Engineer: The target is a bacterial OmpA-like domain-containing protein, possibly just one domain of it: MNEKETELLDTGKITVRDIKFETAKWNILPESYKVLDEVGTILIQWPELRVEIGGHADARGSDAYNHDLSHKRANSVLEYLTGKFPGISTSQYTAVGYGESQPVAPNTTVEGMAKNRRVEFKVLNTEVLKKEQERRRTLKKGE

The starting design is a 77-residue minibinder: QLTDEEKGEKLLLAFMDGEADNDGESLDLVKEFLEKHPSKEGIKKFKKLFKKLVKEYPKSKQQIYKGVIKEIIKSVQ

The two are predicted to dock like this:
Amino acid sequence: MNEKETELLDTGKITVRDIKFETAKWNILPESYKVLDEVGTILIQWPELRVEIGGHADARGSDAYNHDLSHKRANSVLEYLTGKFPGISTSQYTAVGYGESQPVAPNTTVEGMAKNRRVEFKVLNTEVLKKEQERRRTLKKGE
Amino acid sequence: QLTDEEKGEKLLLAFMDGEADNDGESLDLVKEFLEKHPSKEGIKKFKKLFKKLVKEYPKSKQQIYKGVIKEIIKSVQ
């Protein structure tokens, strides 16, 4: 099982830190298409899921700037995925910018700031995910 | 043409203003600047410049900038 799919099943989300945008913009750089395609391929295997694409920043700059930029970046990711994967649509997927409001590591270190610069694909209906996992495990066993 | 002090100031402001870099590009540029000016006197001047500039930012942000800049300076010594 892919590491990102394992993360999805274990935690209800996929965190990606290697999606690159033009500096201070929201255009996705082509070197990021591979990781986005990997995420899209995993997510379409679970068509019942509702997913939030969350943009996150480190704590430099103003809160308002970071919220706006992260929101635009999350929307660019959603646009990329809906354009690439027919199974991904805005009826189930949304984009939200969180700016610096949701840190996962201290912003006082280089490593912590790097961990905070991320995009999260968060399952909103995790009970559907768990029910589908059980259904597939039961069917595989012939039950 | 910019002096070394003026270049250092621009780099520190770009870092603290958070130009929304993906890979910490502004952090790498600060590190590269310090590596090109490795003398104890150069580092001391850079620290003094940073302490002056960081005061213009909100106190809630100052601790963040101080932590990261201290780490970068340590990494080039």

Where does it sit?

Analyst: Mostly on target loops. Binder F15, D21, S26 and Y65 surround target R60, while the binder loop carrying N22 and D23 meets target K20 and F21. Binder helix 4 runs from K61, beside target D63 and E100, to V68 and E71, against the target's T108 to M113 stretch. All structures and outcomes here are computed predictions, with none confirmed by experiment.

Engineer: Each mutant is built on the parent, the best design so far, and its substitutions carry forward only if it does better. What about E25Q with I72Y?

Analyst: The pair is predicted to be deleterious. In helix 2, Q25 turns a glancing contact with target T23 into a hydrogen bond, and in helix 4, Y72 rests more fully on target V110. These apparent gains don't explain the result.

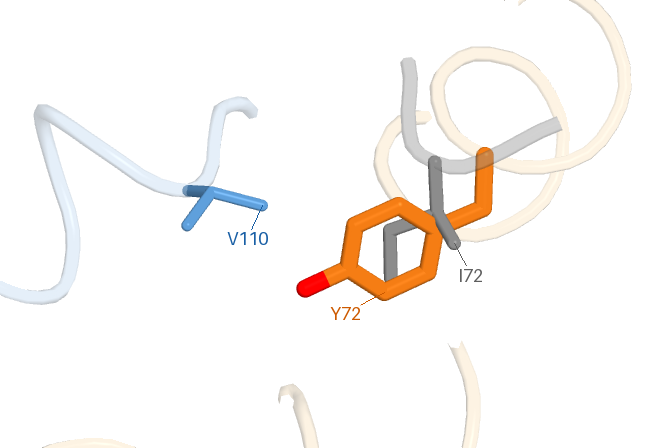
I72Y beside target V110, with the old side chain gray, the new one orange and target residues blue. These views use one predicted model apiece and draw its polar contacts as dashes; the discussion ignores those that don't recur across predictions.

Engineer: What do V68N and E71S do?

Analyst: The modelled interface deteriorates sharply. N68 adds hydrogen bonds to the backbone of target N107 and T108 but loses valine's packing against target T109. The short S71 loses glutamate's hydrogen bond to the target V110 backbone. The new polar contacts apparently cannot repay those losses.

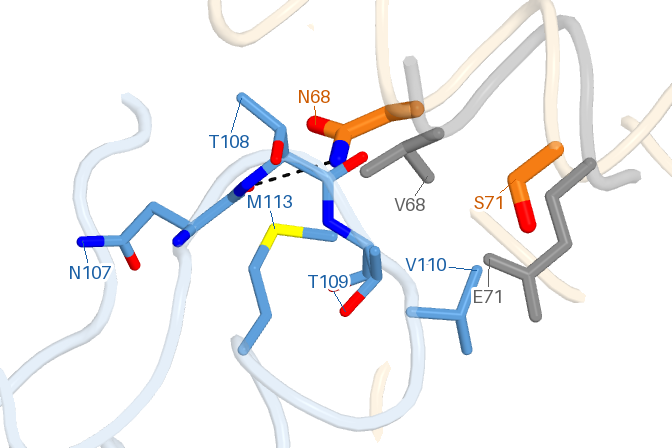
V68N and E71S with target N107, T108, T109, V110 and M113.

Engineer: And M16S with Y65F?

Analyst: That mutant is a much poorer predicted binder. Position 16, in helix 1, loses its backbone hydrogen bond to target G61. F65 still lies against target R60, and binder I64 gains contact with target A59. The lost bond may be responsible, though the missing tyrosine hydroxyl could also matter.

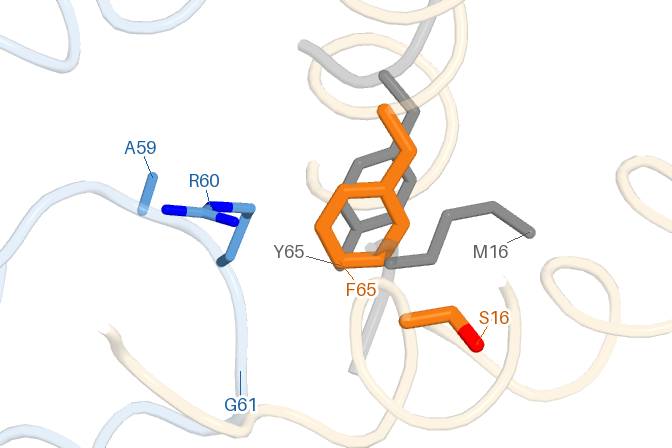
Y65F and M16S near target A59, R60 and G61.

Engineer: How about D21W with I64G?

Analyst: They are predicted to be neutral. Loop position 21 trades its salt bridge with target R60 for tryptophan packing against target H56, A57, L69 and R73, while glycine removes the side chain resting on target N107. Gains and losses may cancel.

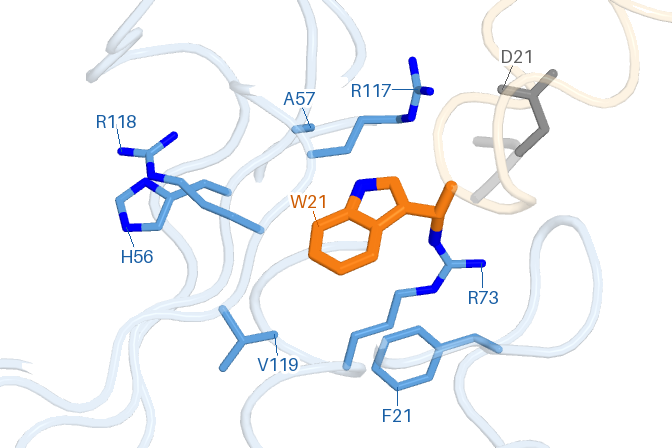
D21W among target F21, H56, A57, R73 and R117.

Engineer: What happens with E19D and E71L?

Analyst: The modelled interaction gets far weaker, and the binder cannot be placed reliably. In the parent, E19 only grazes target T23, A24 and Y65, whereas E71 hydrogen-bonds to the target V110 backbone. Leucine's side chain cannot make that bond, which is one possible cause.

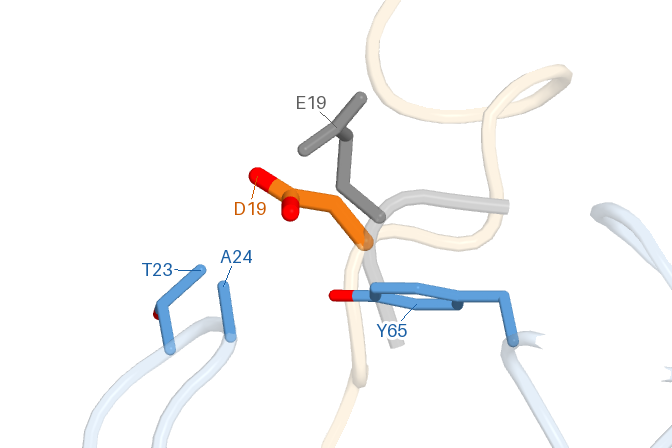
E19D with target T23, A24 and Y65.

Engineer: And M16L plus D23Q?

Analyst: This is computed to be unfavorable. L16 loses the backbone bond to target G61, as serine does. Q23 reaches the backbone of target R17 and I19 but, being uncharged, gives up the salt bridge to target K20. Either loss could account for it.

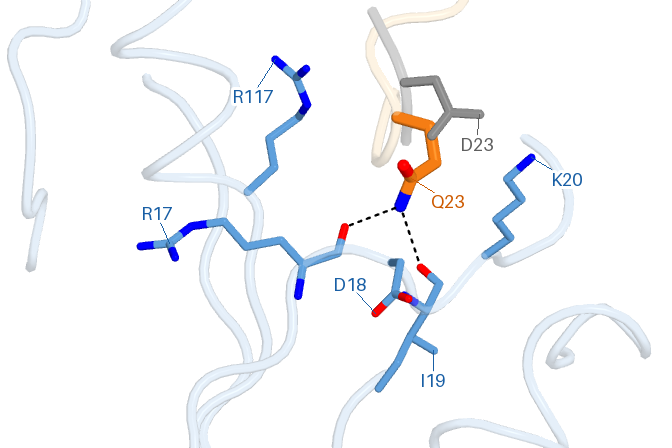
D23Q near target R17, I19 and K20.

Engineer: What about E19A with D23E?

Analyst: The modelled interface is essentially unchanged. A19 settles against target Y65, and E23 keeps both the packing and the salt bridge with target K20. Position 23 seems to tolerate a longer side chain that retains the charge.

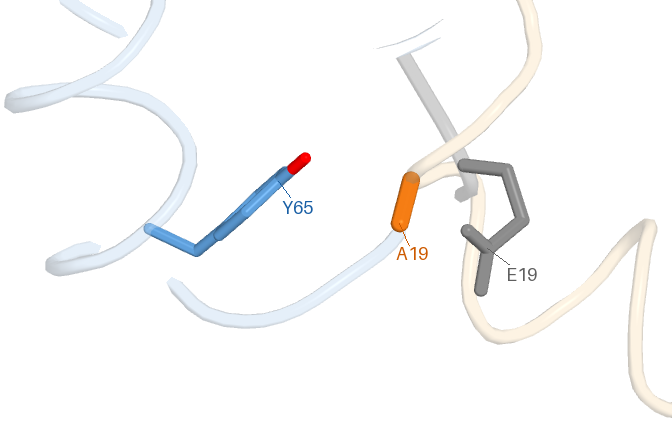
E19A beside target Y65.

Engineer: How do E25Y and S26K fare in helix 2?

Analyst: They make a poorer predicted binder. Y25 finds no stable partner, and K26 loses serine's hydrogen bond to target R60. A long, positive side chain is probably a poor neighbor for that arginine.

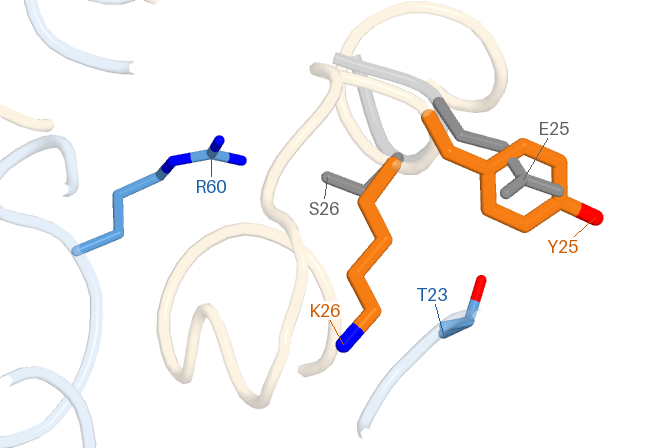
S26K and E25Y with target T23 and R60.

Engineer: And D23S with K61Q?

Analyst: The modelled interaction gets weaker. S23 holds target K20 with a hydrogen bond in place of a salt bridge. Q61 still bonds to the target G61 backbone but loses target A59 and the salt bridges to target D63 and E100. Both substitutions remove charge pairing, the likely cost.

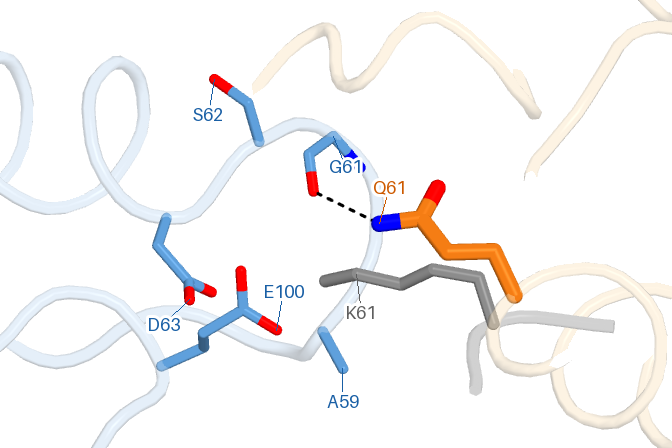
K61Q among target A59, G61, D63 and E100.

Engineer: What do E19L and E71K give?

Analyst: They are predicted to be strongly deleterious. L19 leans on target Y65, much as alanine does in a neutral mutant. That casts suspicion on K71, which reverses the charge and lies against target T109, abandoning the bond to target V110.

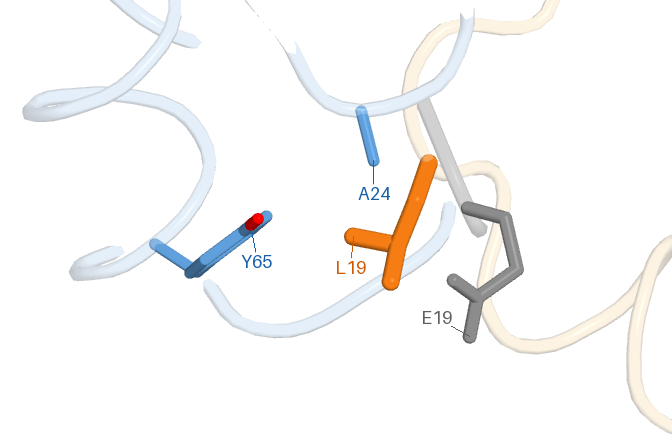
E19L near target A24 and Y65.

Engineer: What about E71Y together with I72Y?

Analyst: The result is a far poorer predicted binder. Both rings contact target V110, but the hydrogen bond to its backbone is gone. I72Y does less harm when paired with E25Q, which suggests that packing at position 71 cannot replace glutamate's bond.

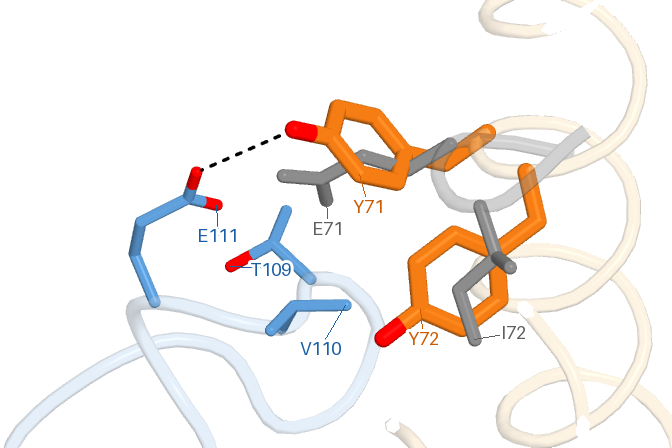
E71Y and I72Y with target T109, V110 and E111.

Engineer: And F15Q with N22F?

Analyst: The modelled interface deteriorates greatly, and the binder shifts. Q15 loses phenylalanine's hold on target R60. F22 gives up the hydrogen bonds to target F21 and R117, and binder D23 separates from target K20. Neither substitution is isolated, so either could drive the shift.

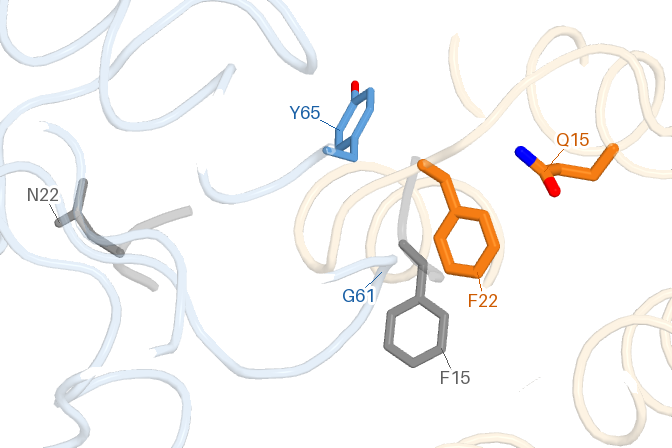
N22F and F15Q near target G61 and Y65, with the old binder laid onto the new pose.

Engineer: How about F15I and E71A?

Analyst: That pair is computed to be unfavorable. I15 still touches target R60 but loses its backbone hydrogen bond there, and A71 lets go of target V110. Binder I64 gains target A59, but packing is lost at target K20 and T109, suggesting a broader loosening.

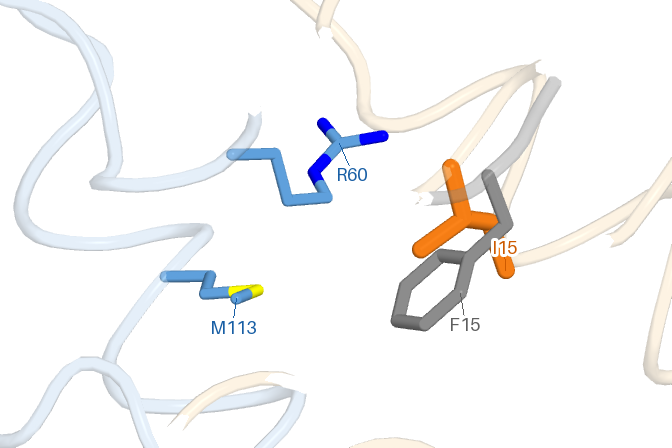
F15I with target R60 and M113.

Engineer: What happens with N22K and K61Y?

Analyst: The modelled interaction gets much weaker, leaving no trustworthy structure to inspect. Tyrosine cannot reproduce the salt bridges from binder K61 to target D63 and E100, and K22 would bring positive charge near target K20 and R117. Both are plausible causes.

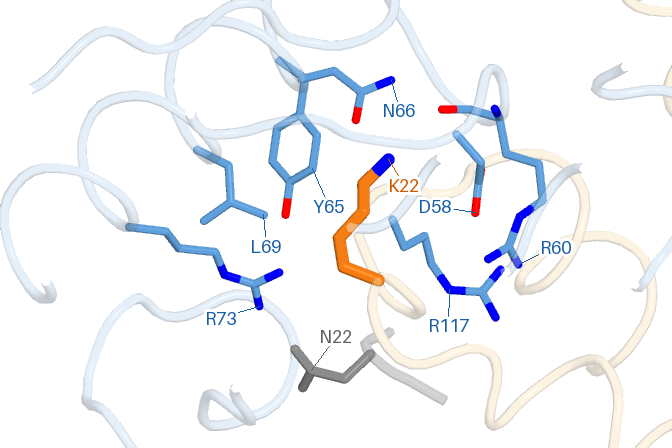
N22K laid onto the earlier design's pose, near target D58, R60, R73 and R117.

Engineer: And S26D with Y65E?

Analyst: They are predicted to be highly deleterious, again with the placement uncertain. Acids might seem suited to target R60, but it already pairs with binder D21. Perhaps it needs the serine's hydrogen bond and the tyrosine's flat ring more than additional charge.

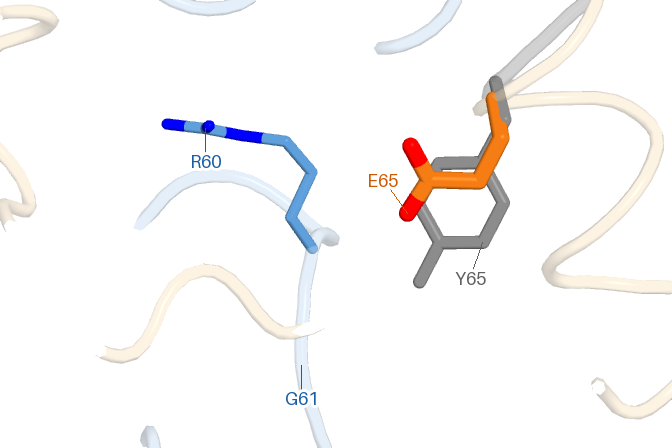
Binder Y65E beside target R60 and G61.

Engineer: What about E19Q with L27I?

Analyst: This mutant is a better predicted binder and becomes the parent. Two marginal contacts firm up: loop residue Q19 lies against target Y65, and I27, in helix 2, against target V110. A neutral amide may suit the aromatic ring, and isoleucine's branching may fit the valine, but their contributions can't be separated.

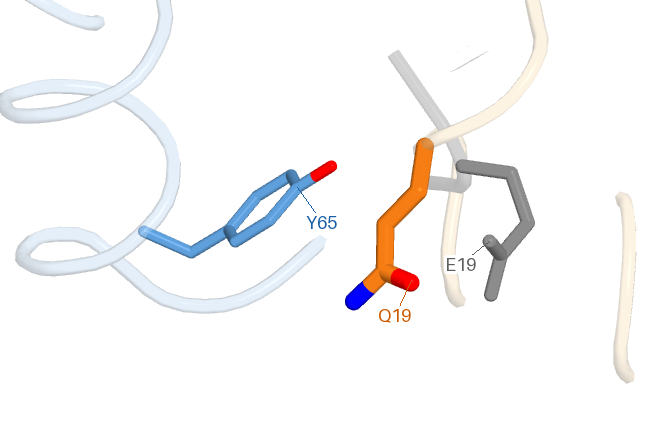
E19Q beside target Y65.

Engineer: How do K61P and Q63Y fare on that parent?

Analyst: They are computed to be very unfavorable. P61 loses all of lysine's hydrogen bonds and salt bridges, and binder M16 and Y65 lose their bonds to target G61. Binder I64 also leaves target N107. New contacts, from Y63 to target T108 and binder S60 to target A59, evidently don't compensate.

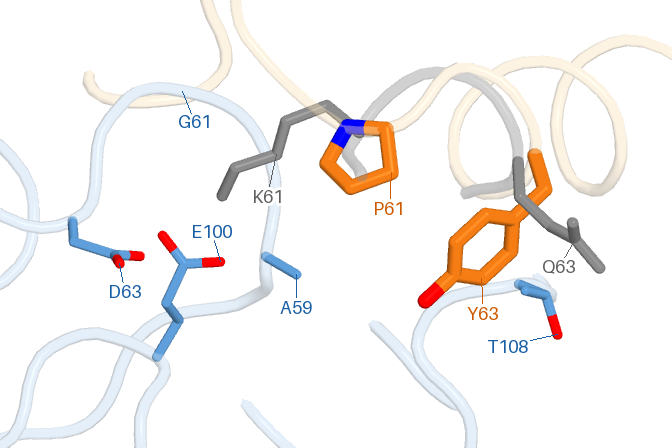
K61P and Q63Y with target A59, G61, D63, E100 and T108.

Engineer: And A20G with I72L?

Analyst: The modelled interface improves, so both carry forward. In the parent, A20 only skims target T23 and A24. G20 makes a backbone hydrogen bond to target R73, recovering one present in the starting design, and binder Q19 gains a backbone bond to target A24. L72 brushes target V110 just as isoleucine does. Glycine's flexibility may let the loop settle, though leucine could contribute.

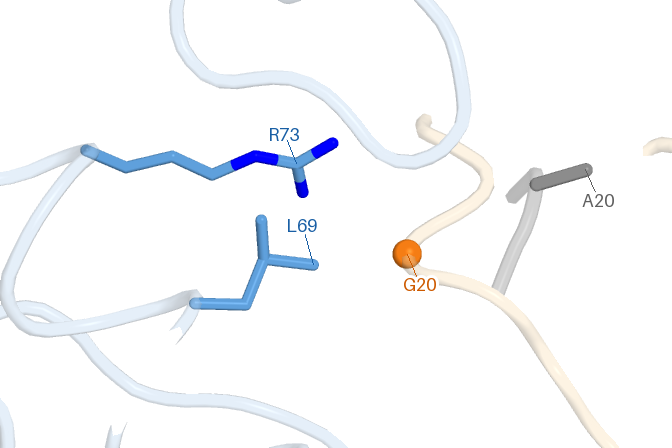
A20G near target L69 and R73, with the old binder laid onto the new pose.

Engineer: What do I64T and V68I do?

Analyst: They are predicted to be neutral, so the parent stays. T64 still rests on target N107. I68 extends its packing to target V110 but loses the backbone bond to target T108, possibly an even trade.

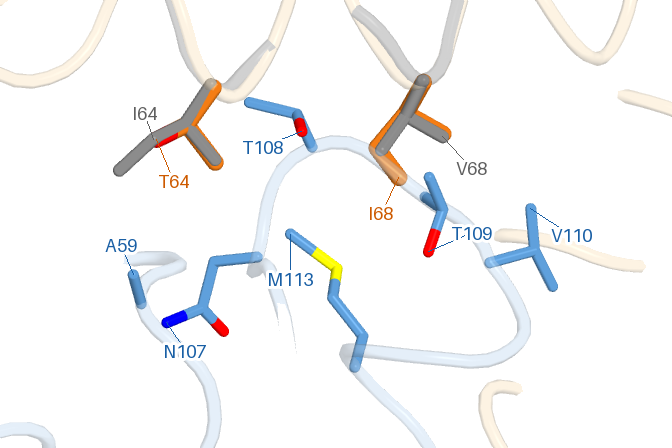
V68I and I64T with target N107, T108, T109, V110 and M113.

Engineer: Which design is best overall?

Analyst: The one carrying E19Q, A20G, L27I and I72L, a far better predicted binder than the start, with a confidently modelled interface: QLTDEEKGEKLLLAFMDGQGDNDGESIDLVKEFLEKHPSKEGIKKFKKLFKKLVKEYPKSKQQIYKGVIKELIKSVQ

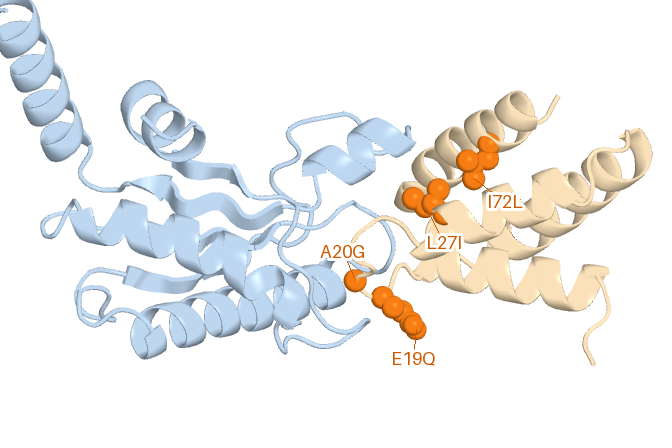
The final complex, with the target pale blue, the binder pale orange and side chains that differ from the start as orange spheres.

Engineer: So what does this target want from a binder?

Analyst: The predictions favor enclosing target R60 with mixed chemistry: aromatic binder F15 and Y65, acidic D21, small polar S26 and hydrophobic I27. D21 looks negotiable, since tryptophan is tolerated alongside I64G. They also favor M16, whose backbone meets target G61, and a loop with Q19 and G20 bonding through their backbones, N22 bonding to target F21 and R117, and an acid at 23 facing target K20.

In helix 4, they favor lysine at 61 for target D63 and E100, a branched hydrophobic residue at 68, and glutamate at 71 for the target V110 backbone. Every mutant that replaces binder F15, M16, N22, S26, K61, Y65 or E71 is a poorer predicted binder, although paired substitutions leave individual blame uncertain. The predictions argue against removing the charges at 23 and 61, crowding more charge around target R60, or trading the E71 hydrogen bond for bulk.